Biochemist: The target is an ANTAR domain-containing protein from Streptomyces: MESHANELPGAVPEPENHAVDQINELRSKVAQLENAVDSHAVIDQAIGIIVAVGRLTPGQAWDLLREASMSTNIKLRHVAELVVTWGVTGKLAADIREELATRLNGST

The starting design is a 66-residue minibinder: SKEMITFLKVIITLLTLMIRIRAKMVKKADEDGDEKEKMETTLTKIALEDEVATLKRELAPEEANA

Here is the predicted structure of the unmutated complex.
């Protein structure tokens, strides 16, 4: 008389291997989706910085990002990351950081 | 560092492209007789040119030391 695997707690030989494979596949798909979302978010952030700095439309900013990527032979996401870094750590970002540091030291 | 060189080159490239668009808009505003737009776009262009000059001054020693 054989026993059915579904009734055994803590041990599911064949279903356990399939469940692990399914979990790993889902984790891979989630990572892929999260990476795509992150890439679009960074590009959108860079577009906003270019709009503000260059006084351009979002479409013009998109075209400039793409052209900068092609001209430098650097992936579009990486160009966008550099633009965001420049927005955070450029002249304005440095001035803001110095002001915050002064105020925080004074409050303690 | 090579990361700093990459950063400066990308931003300089992007600003240079913005400057070209601004130059065209200054010319159009001049042709249209829109003195307010001409002044505002010219000021934007000059600010971008100043930033490019600053970044190029930073790039030169980075490339020499790389």
């Amino acid at each position: 008389m054989e026993s059915h695997a579904n009734e055994l707690p803590g041990a599911v030989p064949e279903p356990e291997n399939h469940a692990v494979d399914q979990i790993n596949e889902l984790r891979s798909k989630v990572a892929q989706l999260e990476n795509a979302v992150d890439s679009h978010a960074v590009i959108d952030q860079a577009i906003g910085i270019i709009v503000a700095v260059g006084r351009l439309t979002p479409g013009q900013a998109w075209d400039l990002l793409r052209e900068a990527s092609m001209s430098t032979n650097i992936k579009l996401r990486h160009v966008a990351e550099l633009v965001v870094t420049w927005g955070v750590t450029g002249k304005l970002a440095a001035d803001i950081r110095e002001e915050l540091a002064t105020r925080l030291n004074g409050s303690t | 560092s090579k990361e700093m060189i990459t950063f400066l080159k990308v931003i300089i490239t992007l600003l240079t492209l913005m400057i070209r668009i601004r130059a065209k808009m200054v010319k159009k505003a001049d042709e249209d007789g829109d003195e307010k737009e001409k002044m505002e776009t010219t000021l934007t262009k000059i600010a971008l040119e100043d930033e490019v000059a600053t970044l190029k001054r930073e790039l030169a020693p980075e490339e020499a030391n790389a």

Where do they meet?

Structural biologist: All structures and outcomes here are computed predictions, not assay measurements. The binder's first helix lies along a mostly helical, hydrophobic target surface that includes I50, L64, L82 and W86. Its second helix reaches a target loop at R55.

Biochemist: What does L15R do?

Structural biologist: Predicted affinity falls sharply. In the first helix, L15 rests against target W86, whereas with arginine the binder cannot be placed reliably. A charge probably suits that aromatic surface poorly.

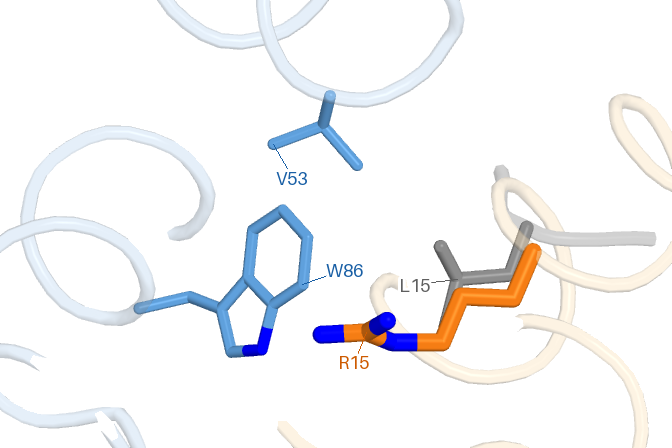
L15R overlaid on the starting pose near target V53 and W86, with the old side chain gray, the new orange and target residues blue. Throughout, dashed lines are the polar contacts of just the one model drawn; a bond that most other predictions lack is treated as absent in the text.

Biochemist: And D32E+E40I?

Structural biologist: Predicted binding is improved, so this candidate becomes the parent, the design that further mutations build on. Position 32 has no consistent target contact either way. On the second helix, E40 only grazes target R55, while isoleucine packs against it, and binder E37 gains a salt bridge to the same arginine. That may explain the gain, though neither mutation is tested alone.

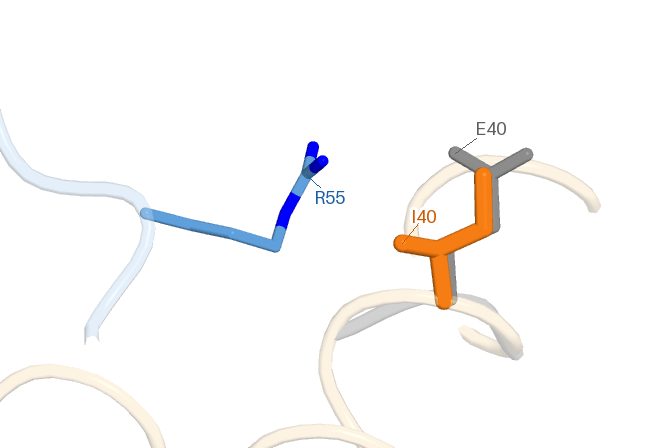
E40I beside target R55, with the old binder overlaid on the new pose.

Biochemist: How about F7P+I40F?

Structural biologist: It is a far poorer predicted binder, with no dependable pose. In the parent, F7 covers target L82, T85 and W86, and I40 meets target R55. Proline removes the aromatic ring and may disrupt the first helix, but the bulkier residue at 40 could also contribute.

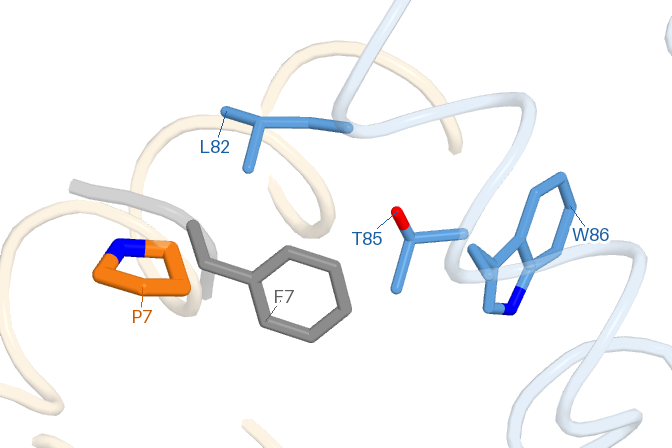
F7P with target L82, T85 and W86.

Biochemist: What happens with M39I?

Structural biologist: Predicted binding is essentially unchanged, and the parent stays. Neither side chain at this second-helix position steadily touches the target.

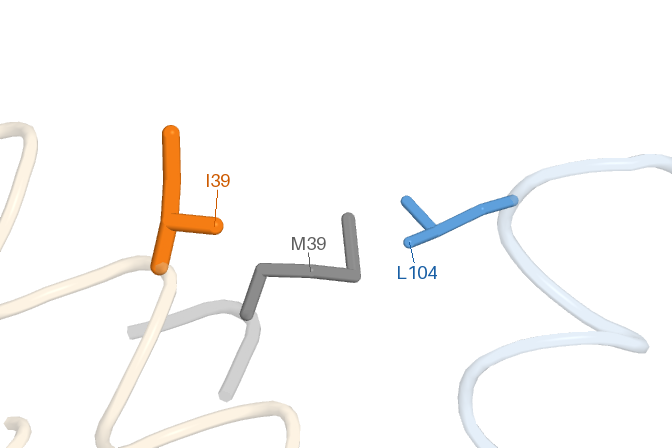
M39I with target L104.

Biochemist: And I21R?

Structural biologist: Predicted affinity falls. Binder I21 lies against target L56 and L64. Arginine keeps L64 and forms a salt bridge with target E67, but loses L56, while binder T44 leaves target R55. The new charge pair apparently does not repay the lost packing.

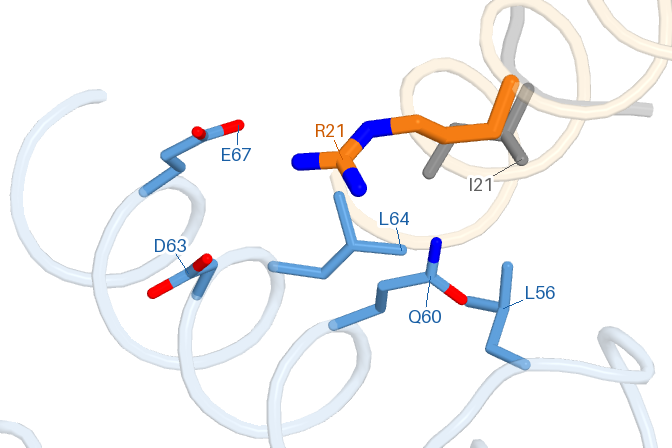
I21R among target L56, L64 and E67.

Biochemist: What about L15Y?

Structural biologist: By the model, this candidate is much less likely to bind. Leucine's contact with target W86 gives way to an uncertain pose. Since arginine fares similarly, the position may not accept larger, more polar side chains.

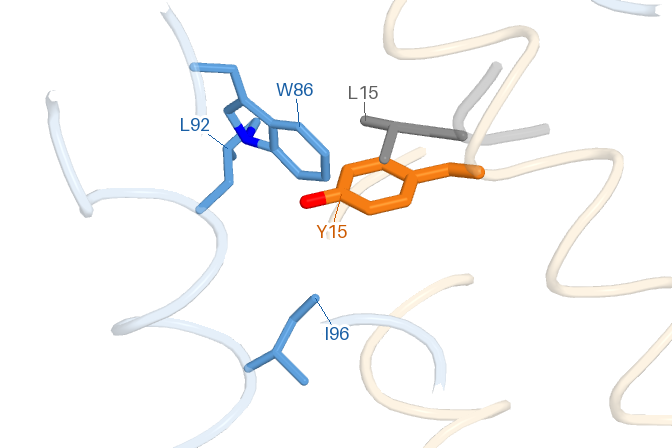
L15Y with target W86, L92 and I96.

Biochemist: How does L14S fare?

Structural biologist: Predicted binding is greatly reduced. L14, midway along the first helix, contacts target I50 and L64, and the serine candidate has no convincing placement. Serine is probably too small and polar for this greasy patch.

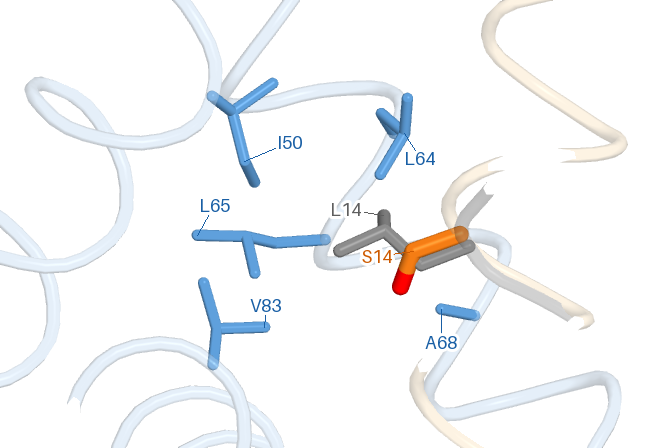
L14S facing target I50, L64 and V83.

Biochemist: And T13I+M39I?

Structural biologist: Predicted affinity holds about level, so neither mutation is kept. Binder T13 touches target A68 and T72, isoleucine only A68, and position 39 stays out of contact. Binder L14 trades target I50 for L65 and A68, while binder V10 loses target T72 and V79. The gains and losses may cancel.

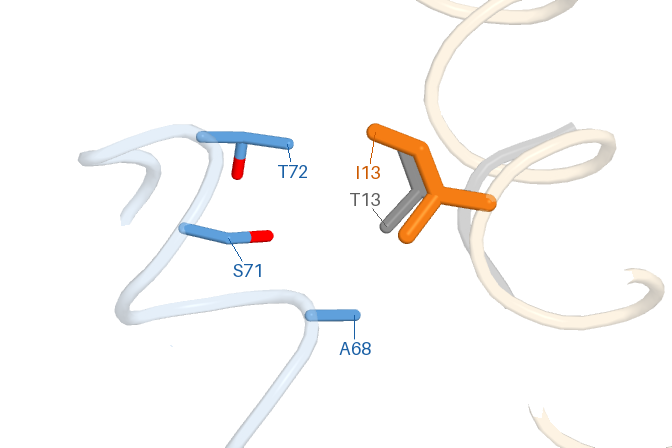
T13I beside target A68, S71 and T72.

Biochemist: What does L14V do?

Structural biologist: Predicted affinity rises, making this the new parent. Valine retains leucine's contacts with target I50 and L64. Binder M18 gains packing against target V53 and L64, although binder V10 loses target T72 and binder I21 loses target L64. A smaller side chain that, unlike serine, remains hydrophobic may let the helix settle better.

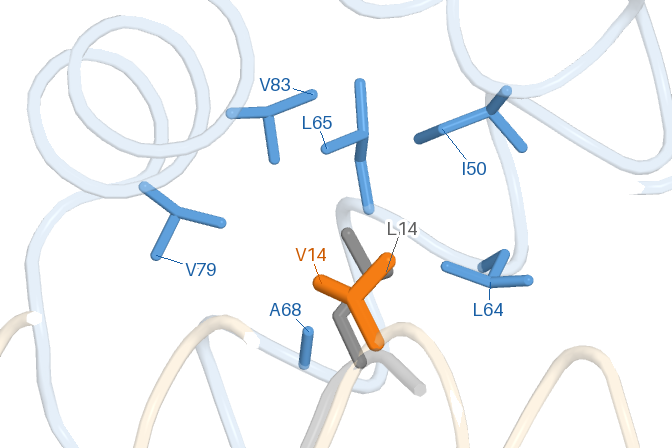
L14V among target I50, L64, V79 and V83.

Biochemist: How about R22L?

Structural biologist: It is predicted to stabilize the complex, and is carried forward. On the first helix, R22 hydrogen-bonds to the backbone of target G54 and R55, but puts its positive charge near that of R55. Leucine only brushes G54. Binder M25 and T44 gain target L56 and G54, respectively, while binder V14 loses target I50. Relief of repulsion, with the new packing, plausibly outweighs the lost hydrogen bonds.

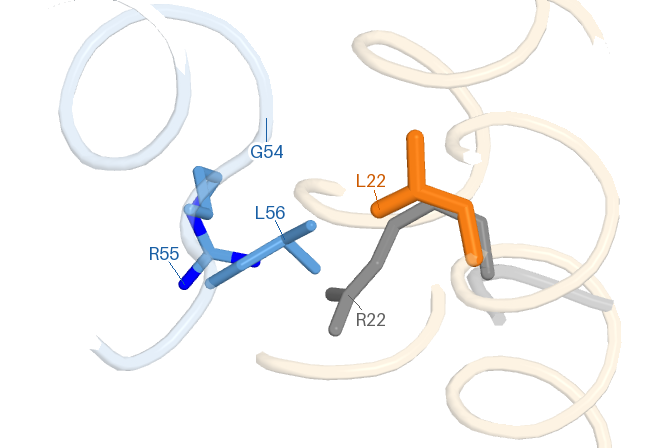
R22L beside target G54, R55 and L56.

Biochemist: And I11N+T44W?

Structural biologist: Predicted affinity falls steeply. Binder I11 sits against target L82, V83 and W86; asparagine keeps W86 and hydrogen-bonds to the L82 backbone, but loses V83. At binder position 44, tryptophan keeps target R55 and exchanges G54 for V53. Binder V14 regains target I50, and binder M25 loses target L56. Either an amide in hydrophobic surroundings or bulk beside the loop could be responsible.

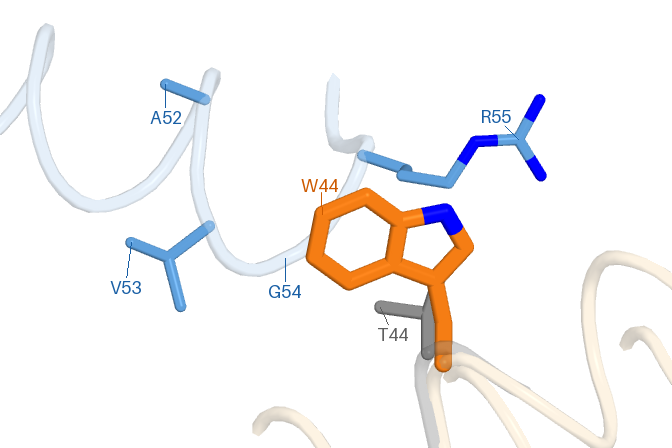
T44W with target V53, G54 and R55.

Biochemist: What comes of L17F+D50F?

Structural biologist: The candidate is a poorer predicted binder. At first-helix position 17, phenylalanine keeps leucine's contacts with target L64, E67 and A68 and adds S71. On the second helix, D50 skims target K91, while phenylalanine finds no steady partner. These contacts do not clearly explain the decline or single out either mutation.

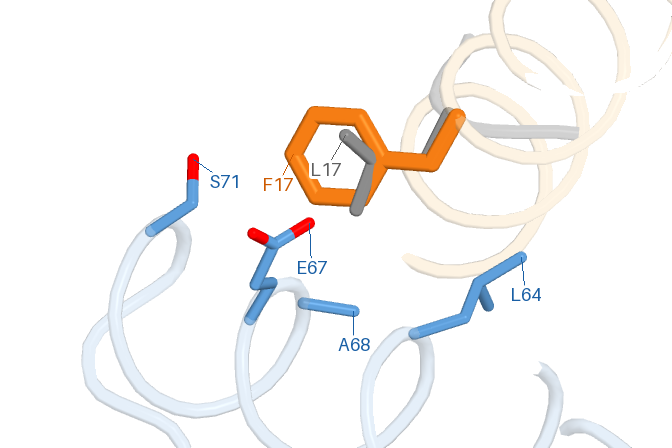
L17F against target L64, E67, A68 and S71.

Biochemist: And I11V?

Structural biologist: Predicted binding is about the same, and the parent keeps isoleucine. Valine gives up target L82 and V83 but still meets W86, suggesting that a smaller hydrophobic residue suffices here.

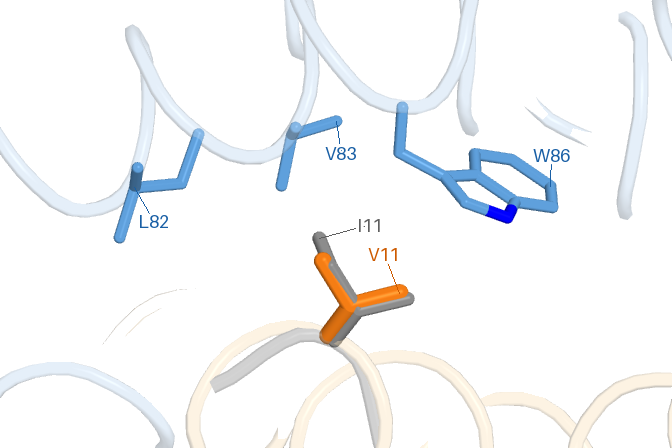
I11V near target L82, V83 and W86.

Biochemist: What about M18N?

Structural biologist: Predicted affinity hardly moves, so methionine stays. Binder M18 contacts target I50, V53 and L64. Asparagine instead touches target L56 and L64 and hydrogen-bonds to the G54 backbone, while binder M25 loses L56. The hydrogen bond may offset the lost hydrophobic packing.

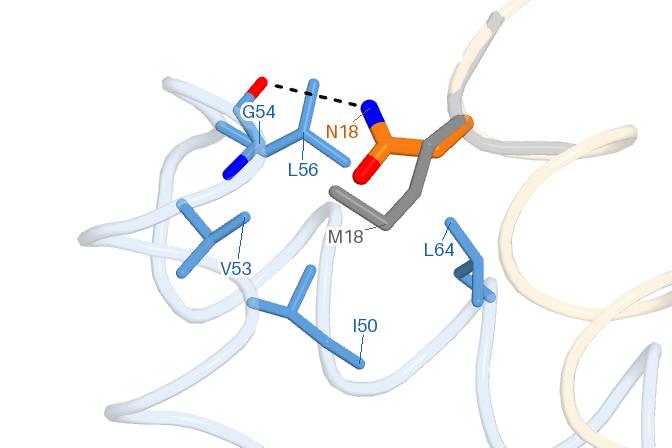
M18N among target I50, V53, G54, L56 and L64.

Biochemist: How does T6G fare?

Structural biologist: It is predicted to destabilize the complex severely. Binder T6 only grazes target I74, H78 and L82, and glycine still grazes L82, so contacts explain little. Glycine's flexibility may loosen the start of the first helix.

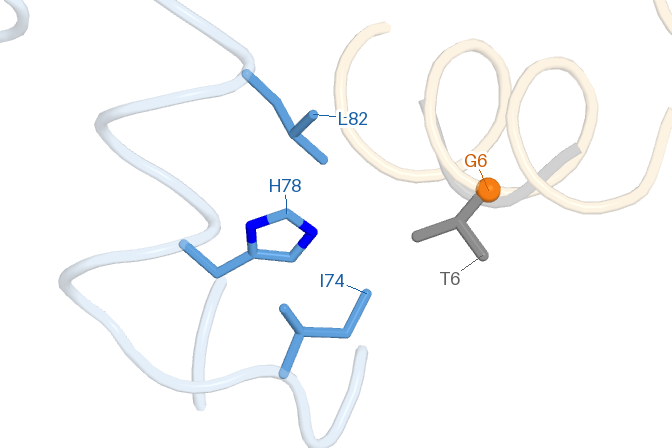
T6G near target I74, H78 and L82.

Biochemist: And V10R?

Structural biologist: Binding becomes far less likely, by the model, and no reliable pose emerges. Binder V10 nestles among target T72, I74, V79 and L82, where a long, charged side chain probably cannot fit.

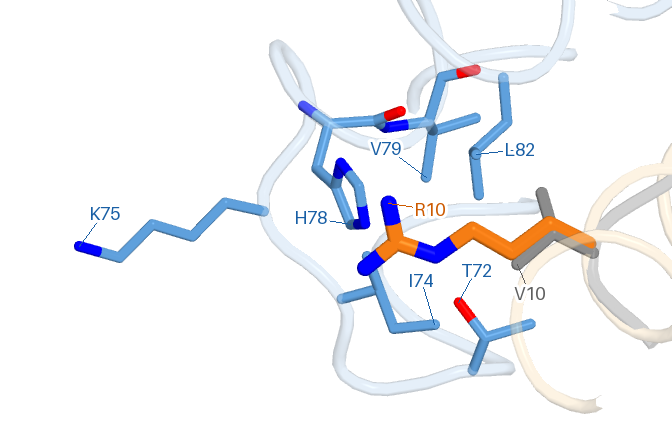
V10R overlaid on the parent's pose, with target T72, I74, V79 and L82.

Biochemist: What does V14R do?

Structural biologist: Predicted binding is sharply reduced. The parent's V14 contacts target L64 and V83, while arginine leaves the binder's placement uncertain. Together with leucine and serine, this points to a position that prefers compact, nonpolar residues.

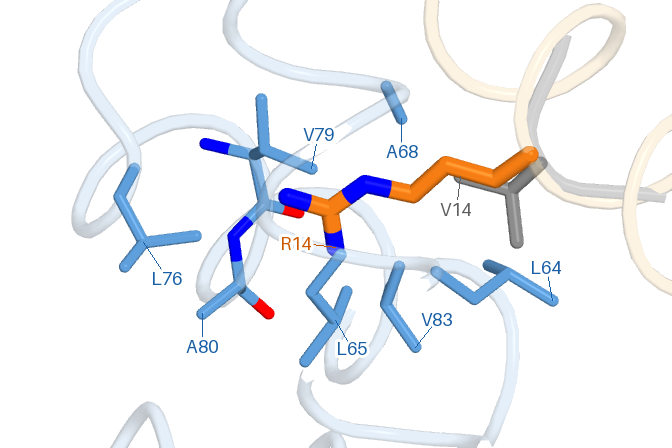
V14R overlaid on the parent's pose, with target L64, A68, V79 and V83.

Biochemist: And F7L?

Structural biologist: Predicted affinity falls a long way. Binder F7 spans target L82, T85 and W86, but leucine reaches only L82. Binder I11 also loses target L82 and binder E51 loses target W86, though binder V14 regains target I50. Hydrophobicity alone seems insufficient without the broad ring.

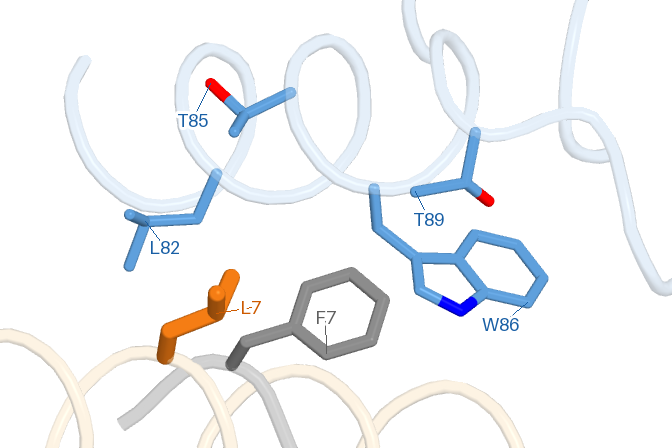
F7L with target L82, T85, W86 and T89.

Biochemist: Which design is best overall?

Structural biologist: The one carrying L14V+R22L+D32E+E40I, a far better predicted binder than the start, with a confidently modelled interface: SKEMITFLKVIITVLTLMIRILAKMVKKADEEGDEKEKMITTLTKIALEDEVATLKRELAPEEANA

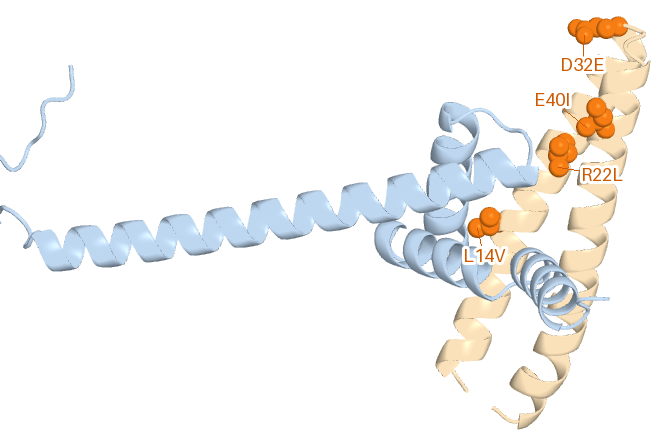
The final complex, with the target pale blue, the binder pale orange and side chains that differ from the start as orange spheres.

Biochemist: So what does this target want from a binder?

Structural biologist: The predictions favor a hydrophobic first-helix face with carefully sized side chains. That means an aromatic ring at 7 and leucine at 15 against target W86, and compact valines at 10 and 14, against target V79 and L64 respectively. Position 11 accepts isoleucine or valine. Binder T13, L17, M18, I21 and M25 extend the face, and 18 tolerates asparagine with a backbone hydrogen bond.

Around target R55, the favored design has uncharged leucine at binder position 22, packing from I40 and T44, a hydrogen bond from T41 and a salt bridge from E37. Binder E51 adds a hydrogen bond to target W86.

The predictions disfavor arginine at binder positions 10, 14, 15, 21 and 22, even where it makes polar contacts, along with glycine at 6, leucine at 7, serine at 14 and tyrosine at 15.